# Designing a minibinder for a Pseudomonas DUF3077 protein

The target is a DUF3077 domain-containing protein from Pseudomonas.

Target sequence: MTDQPELKTIGLTPAIYCADQPLFHVTRGVPLGDALAMASDFLFLAKKLNEDAAYATDTDRHSWAAHYLTAMSKAVVDDAVKVLTRDRKVAPMSKQAAEVEE

Starting binder sequence: SDDKDRLKQIVRRPVRLSRPFFTSGDHQREFESIASQVLELIADPNPTERGIEKLMSALEKLNGRVKDPDIKVMIFLLLAILMILLDAVGR

Predicted starting complex, target first:
Amino acid sequence: MTDQPELKTIGLTPAIYCADQPLFHVTRGVPLGDALAMASDFLFLAKKLNEDAAYATDTDRHSWAAHYLTAMSKAVVDDAVKVLTRDRKVAPMSKQAAEVEE
Amino acid sequence: SDDKDRLKQIVRRPVRLSRPFFTSGDHQREFESIASQVLELIADPNPTERGIEKLMSALEKLNGRVKDPDIKVMIFLLLAILMILLDAVGR
Repeated sequence: MTDQPELKTIGLTPAIYCADQPLFHVTRGVPLGDALAMASDFLFLAKKLNEDAAYATDTDRHSWAAHYLTAMSKAVVDDAVKVLTRDRKVAPMSKQAAEVEE
Repeated sequence: SDDKDRLKQIVRRPVRLSRPFFTSGDHQREFESIASQVLELIADPNPTERGIEKLMSALEKLNGRVKDPDIKVMIFLLLAILMILLDAVGR
């Protein structure tokens, strides 16, 4: 019996470490649209911080913050890709091996 | 502007999503109080550097007391927003 109604994050996609508390994974069970909206929010902040760095004399804070935001956004996107590729009907492995003769 | 509306959304989403992760009611109330003050600063046409730095300090202190990495990420998001507001005051 199949039983999964909507796409949600898997939550095992690794992210960067924050300070001395590692953030190893995307939050599990978030509807995919909400997770991607959060990734978009992270990228918006990263873009603003990079723009602001043009006016700052000490850009290390801005660079680290943008890096963390980008890494978290990437982790969310990677999790979403895993969800979408698991839900696609891919050919069985034996059929896939036969198609690799090129 | 559209930027201010977007920043308000970025505050509200983590607050909504963070509620199941808090194990301390005092820490949750403190986080939500700081988030409300961040929303007020975003809406303020003339926020002060001192007011922004006060909230950054409060978030750093809360971050030292909470252990949940998901909550620490939410604190980091608020700090990033405050950095953006602080940059805008300096221009």

All structures and binding effects described here come from computer predictions, and none is an experimental measurement.

1. What happens when the binder's fourth helix takes the mutation I81P? The modelled interface deteriorates, so the starting design remains the running best. Proline still touches target L45, as isoleucine does, and binder A80 gains a contact with it too. The cost probably lies in the backbone, since proline lacks the amide hydrogen that helps hold a helix together.

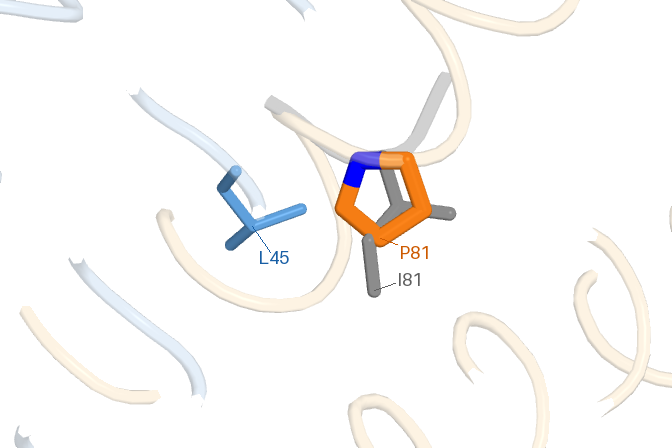
I81P beside target L45, with the old side chain in gray, the new one in orange and the target's residues in blue. Only one of the repeated predictions is pictured each time, with dashes for its possible hydrogen bonds; the text counts only contacts that most of the models share.

2. How does the binder fare with R6K/F76L/I84F? It ranks far lower and cannot be placed reliably on the target. In the running best, R6 in the first helix hydrogen-bonds to target S40, forms a salt bridge with D41 and lies against F44. In the fourth helix, F76 meets target A65, Y68, L69 and M72, while I84 meets target L45, K48 and L49. Each mutation keeps the charge or hydrophobic character but alters the shape, and their effects cannot be separated.

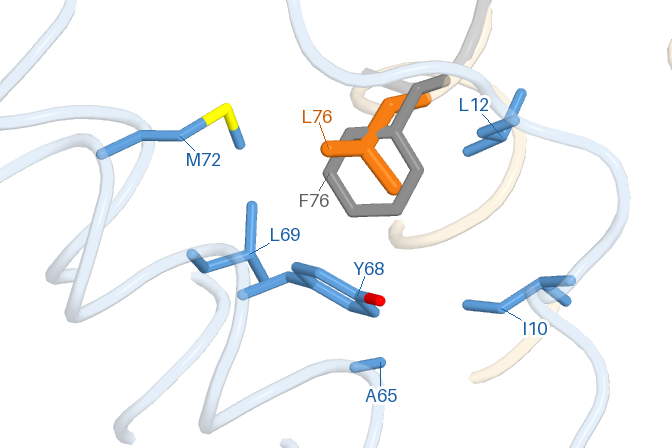
F76L with nearby target residues, including A65, Y68, L69 and M72.

3. What does R6Y/L77W/D87I do? The modelled interface deteriorates sharply, leaving no dependable binding arrangement. Tyrosine cannot reproduce the salt bridge to target D41, tryptophan adds bulk where leucine meets target F42, and isoleucine cannot make aspartate's hydrogen bond to target H62. Any of these could contribute.

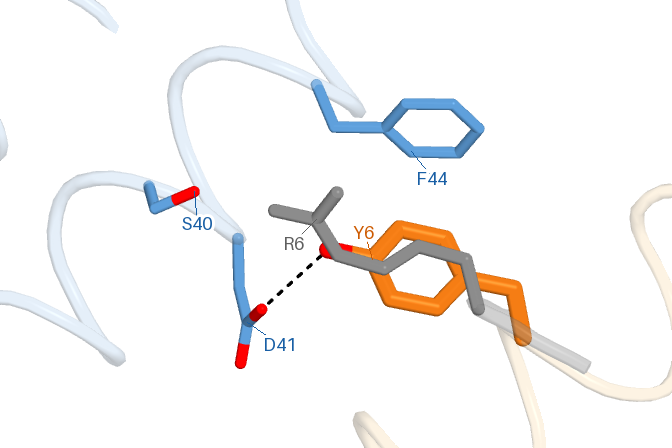
R6Y alongside target S40, D41 and F44.

4. Does swapping leucine for its isomer, L77I, make a difference? The ranking stays about level, and the running best keeps leucine. Both side chains rest against target F42, which suggests that this spot tolerates different branching at the same size.

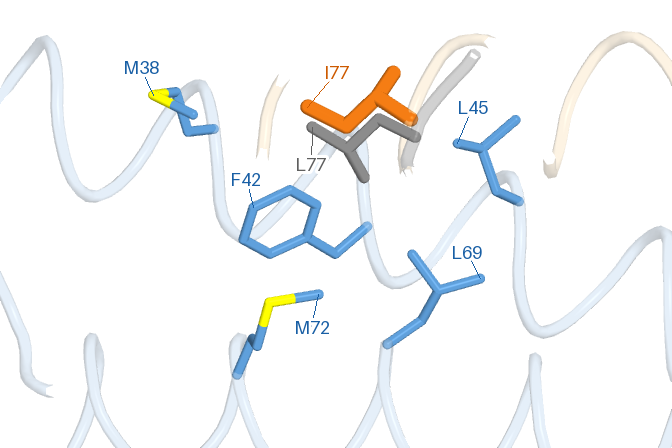
L77I among target M38, F42, L45, L69 and M72.

5. How does an aromatic ring in the first helix, I10F, affect the design? It ranks far lower. Isoleucine sits against target D41 and L45, whereas the phenylalanine variant has no trustworthy placement to inspect. This single mutation shows that binder position 10 is sensitive, plausibly because a large, rigid ring does not fit there.

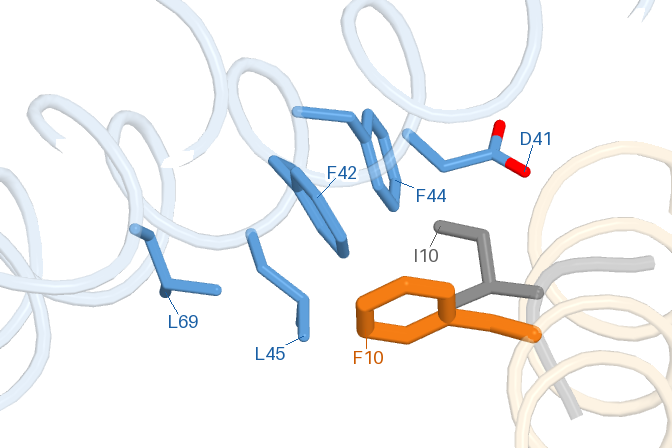
I10F near target D41, F42, F44, L45 and L69.

6. What comes of F76L/I84M? The modelled interface deteriorates. Leucine at 76 keeps target A65, L69 and M72 but loses Y68, and methionine at 84 keeps target K48 but loses L45 and L49. Elsewhere, binder F21 and D70 pick up target T27, and binder V73 reaches target F42. These gains apparently fail to offset the thinner hydrophobic packing, though neither mutation can be blamed alone.

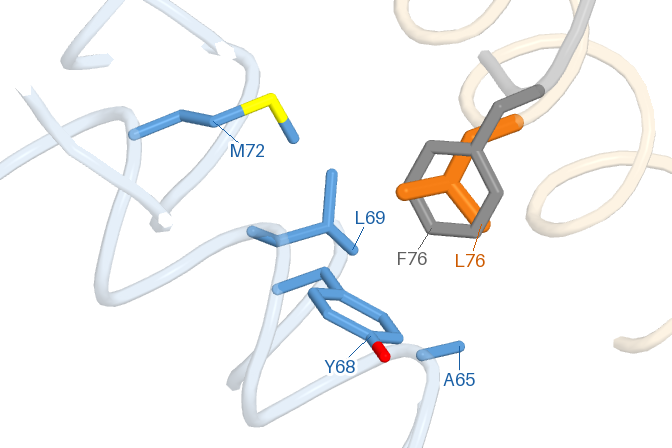
F76L facing target A65, Y68, L69 and M72.

7. Does reversing a charge with K72D matter? The design ranks about the same, and the mutation is not kept. Neither lysine nor aspartate at binder position 72 makes a lasting contact with the target, which likely explains the indifference. A new contact between binder R13 and target A37 brings no evident benefit.

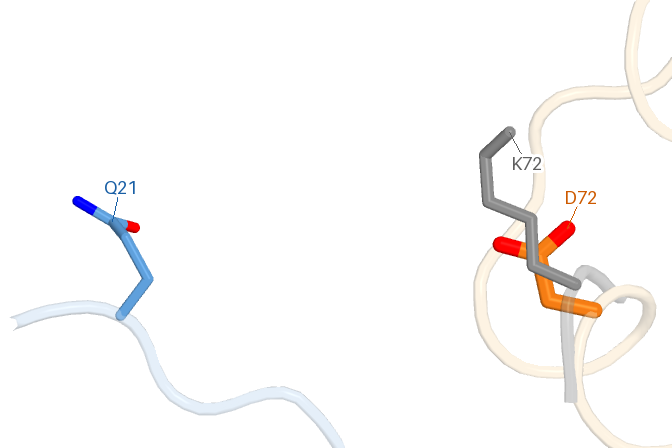
K72D shown with target Q21.

8. What if two aspartates are replaced together, in D70N/D87H? The modelled interface improves, and this design becomes the running best. Binder D70 only grazes target L23 and T27, whereas N70 hydrogen-bonds to T27. Binder H87 stays against target D52 and H62, giving up the hydrogen bond to H62 but removing a negative charge from beside the acidic D52. The new hydrogen bond, the relief of repulsion or both could account for the gain.

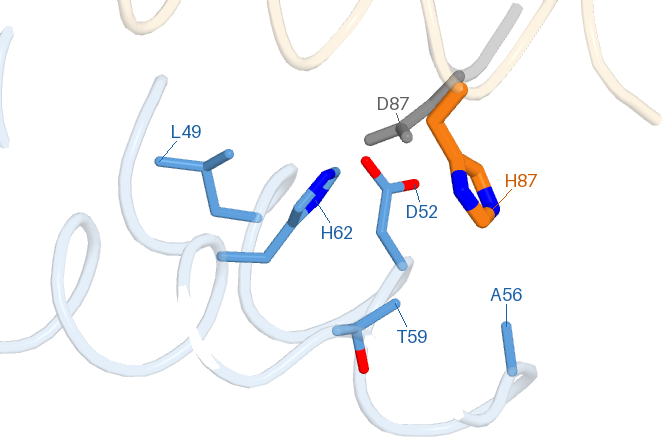
D87H with target L49, D52, A56, T59 and H62.

9. How does the new running best respond to R6T? Its ranking is essentially unchanged, and R6 stays. Threonine keeps the contact with target F44 but loses the hydrogen bonds to target S40 and the salt bridge to D41. Those polar links seem to add little overall, perhaps because water can satisfy the same groups about as well.

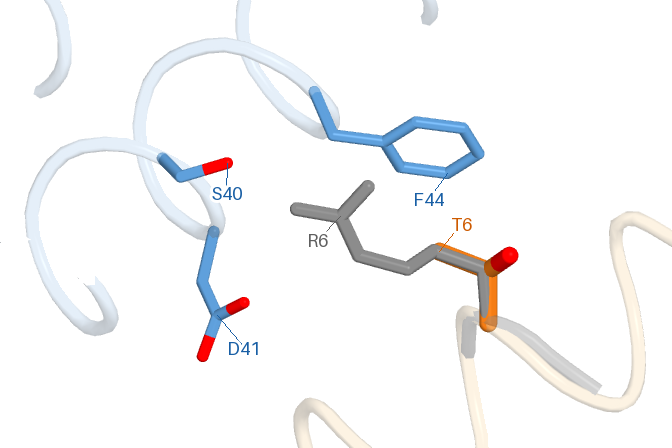
R6T next to target S40, D41 and F44.

10. Where does I10L/H87E land? Far below the running best, with no reliable model of the complex. Leucine changes the shape of a side chain that fits against target D41, F44 and L45, while glutamate puts a longer acidic side chain near target D52. Poorer packing and charge repulsion are both possible, but this trial cannot distinguish them.

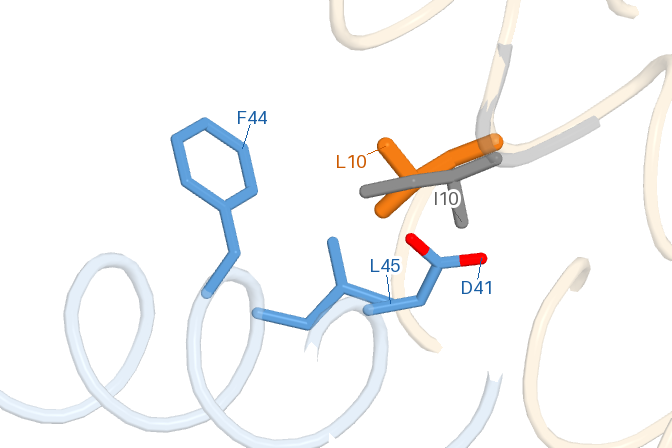
I10L beside target D41, F44 and L45.

11. What is the effect of I10R/F76L/I84Q? The modelled interface deteriorates severely, and the binder's position becomes uncertain. Both original isoleucines touch target L45, so a charged arginine and a polar glutamine probably suit that oily surface poorly. F76L also removes the ring that lies against target Y68, so the loss may have several sources.

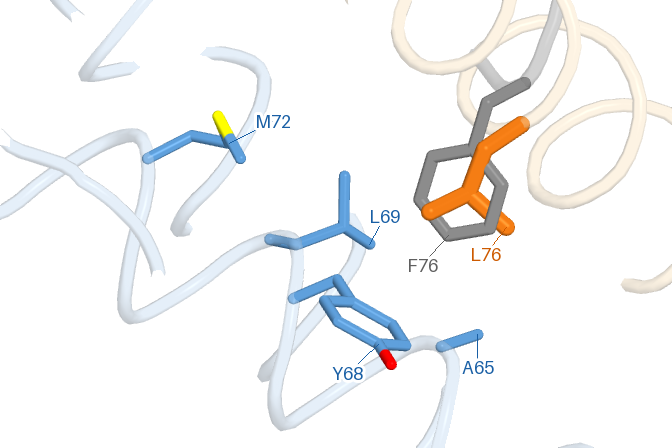
F76L shown with target A65, Y68, L69 and M72.

12. What follows when two phenylalanines change, in F21L/F76G? The design ranks far lower. Binder F21 touches target T27 and binder F76 spans target A65, Y68, L69 and M72, but neither replacement holds a steady contact. Glycine removes the side chain altogether and tends to loosen helices, making F76G the likelier cause, although it is not tested alone.

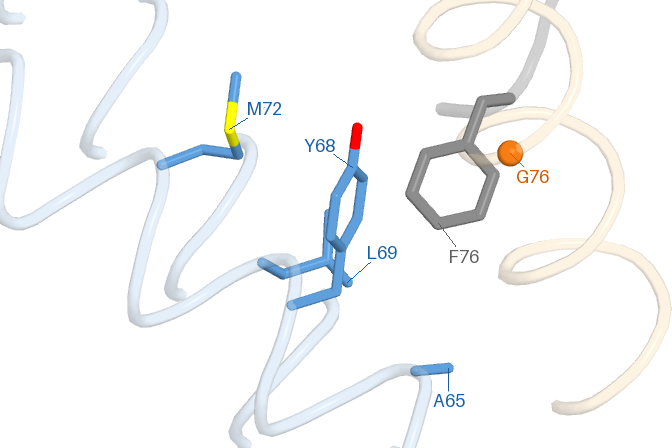
F76G opposite target A65, Y68, L69 and M72.

13. How does tyrosine do in L77Y? The modelled interface deteriorates. In the running best, leucine touches target F42 and L45. Tyrosine keeps both, adds target M38 and D41, and hydrogen-bonds to D41, so the contacts alone do not explain the decline. One inference is that the ring crowds a tight space, at a cost greater than its new interactions repay.

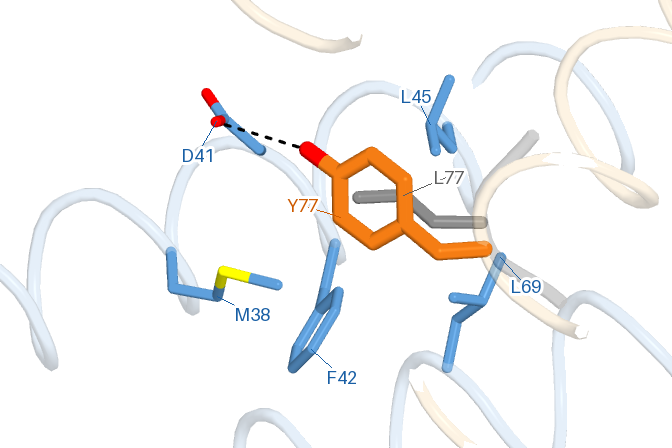
L77Y amid target M38, D41, F42, L45 and L69.

14. What do the two conservative mutations I10L/I84V bring? A large drop in rank. Leucine at 10 retains target D41, F44 and L45, and binder P14 gains target M38, but valine at 84 loses target L45 and K48 and keeps only L49. The shorter reach of valine is the most visible explanation. However, I10L also appears in the poorly ranked design of trial 10 and may share responsibility.

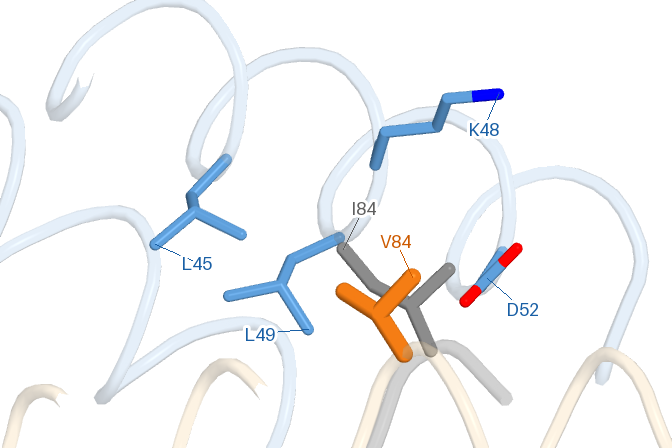
I84V near target L45, K48, L49 and D52.

15. What happens if one side chain shrinks and another grows, in I10V/V73I? The design holds roughly even, and the running best is unchanged. Valine at 10 loses target F44 while keeping D41 and L45. Isoleucine at 73 adds target F42 to the existing contacts with F24 and M72. Both mutations may be harmless, or a loss and a gain may cancel.

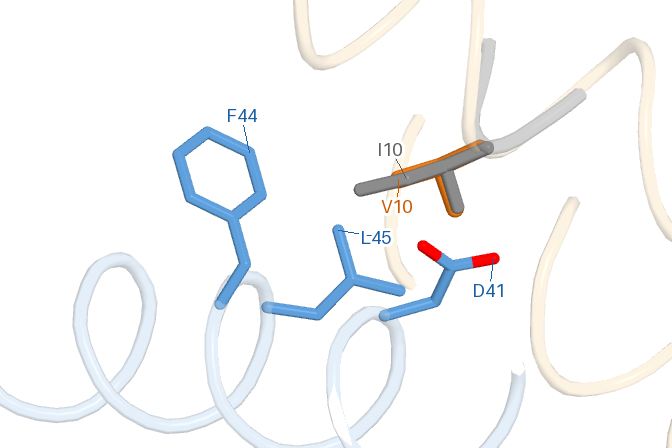
I10V alongside target D41, F44 and L45.

16. What does trimming leucine to alanine, L77A, do? The design ranks higher and becomes the running best. Alanine still touches target F42 but no longer L45. Elsewhere, binder P14 gains target M38, and binder F76 loses target M72. With isoleucine neutral and tyrosine unfavorable at position 77, a reasonable reading is that space is limited and a small side chain lets the helices settle more comfortably. Alanine's strong preference for helices may help too.

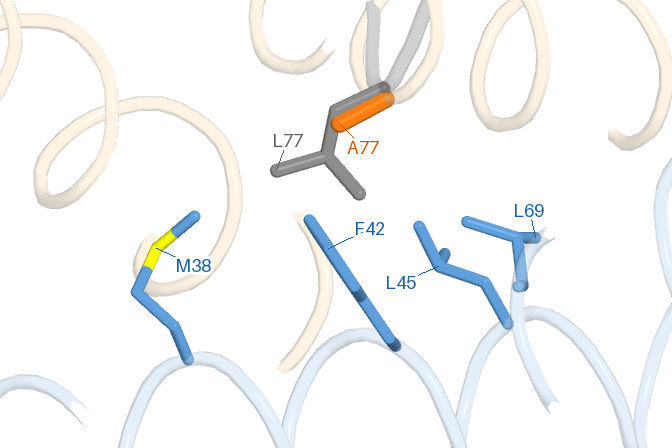
L77A among target M38, F42, L45 and L69.

17. How does R13Y change the picture? The modelled interface deteriorates greatly. Arginine forms a salt bridge with target D41 and lies along A37 and M38, whereas tyrosine retains only A37. Binder L7, P14 and L17 also lose their contacts with target F44, M38 and D34, respectively. R13 therefore seems to help seat the whole first helix, a larger role than that of binder R6, even though both pair with the same aspartate.

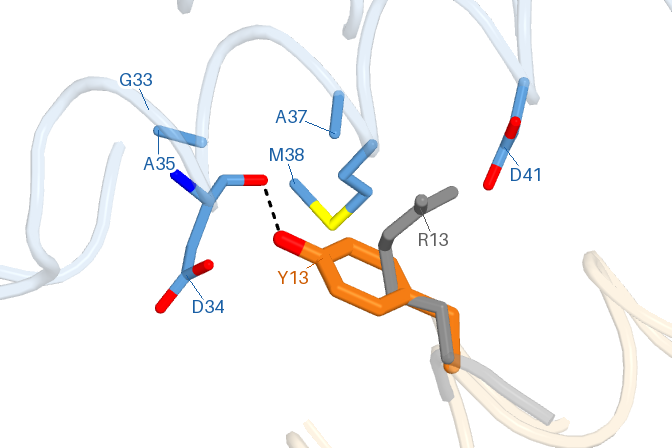
R13Y with nearby target residues, including D34, A37, M38 and D41.

18. Where does R6N/I84V rank? Far lower than the running best. Asparagine at 6 keeps target F44 but loses the polar links to S40 and D41, and valine at 84 keeps target K48 and L49 but loses L45. Binder F76 regains target M72, while binder P14 loses target M38. Because R6T sheds the same polar links without a penalty, and both designs with I84V fall steeply, suspicion rests mainly on valine, though no trial isolates it.

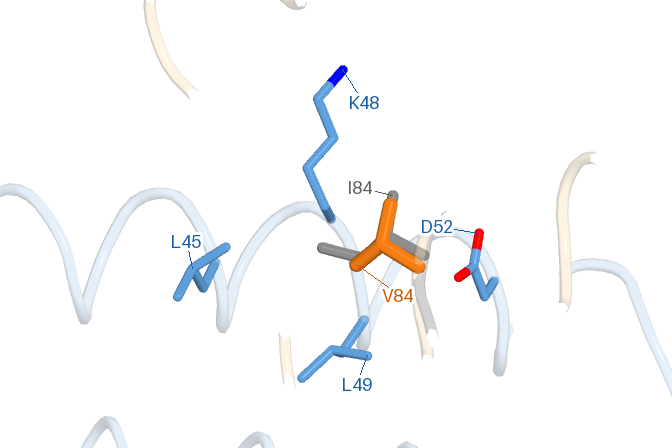
I84V facing target L45, K48, L49 and D52.

19. What results from P14A/F21H/H87D? The modelled interface improves, making this the running best. Alanine at 14 gives up proline's contact with target M38, and histidine at 21 touches target T27 as phenylalanine does. Aspartate returns to 87, restoring both the hydrogen bond to target H62 and the like charge near D52. Binder F76 regains target M72, and binder R13 loses target M38. Removing a proline may steady the first helix, but no single mutation can take the credit. The reversal at 87 also cautions against attributing the gain in trial 8 to histidine.

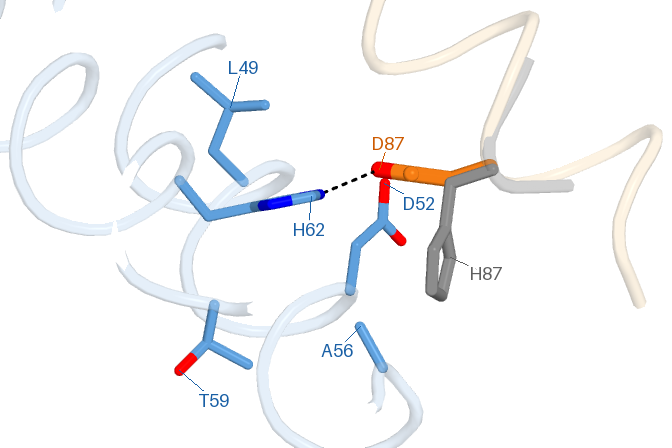
H87D with target L49, D52, A56, T59 and H62.

The design from trial 19 is the best overall. It differs from the start by P14A/F21H/D70N/L77A, ranks far higher, and has a confidently predicted interface.

Final binder sequence: SDDKDRLKQIVRRAVRLSRPHFTSGDHQREFESIASQVLELIADPNPTERGIEKLMSALEKLNGRVKDPNIKVMIFALLAILMILLDAVGR

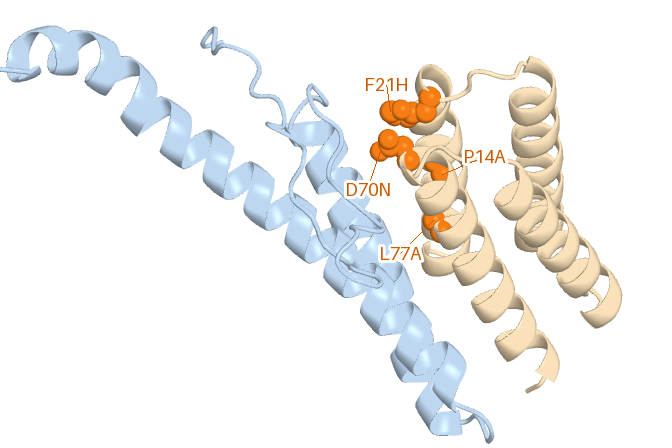
The whole final complex, with the target in pale blue, the binder in pale orange and the side chains that differ from the start as orange spheres.

Against this target, the predictions favor a closely fitted hydrophobic face built from the binder's first and fourth helices. Isoleucines at binder positions 10 and 84 both meet target L45, and phenylalanine at 76 covers target A65, Y68, L69 and M72, although the evidence for 76 and 84 comes from combined mutations. Binder V73, I81 and M83 extend this face. Position 77 does best with a small alanine, and position 10 appears to accept valine, at least alongside V73I.

Around that core, the predictions favor arginine at binder position 13, paired with target D41, while position 6 can do without its salt bridge. The best design also places binder N70 and H21 against target T27, has alanine at 14, and hydrogen-bonds binder D87 to target H62, though the separate value of each is unresolved.

The changes to avoid, as modelled, are proline at binder position 81, aromatic rings at 10, 13 or 77, and probably any shrinking of F76 or replacement of I84. Extra contacts alone are a poor guide to predicted binding here: tyrosine at 77 touches more of the target and ranks lower, while alanine touches less and ranks higher.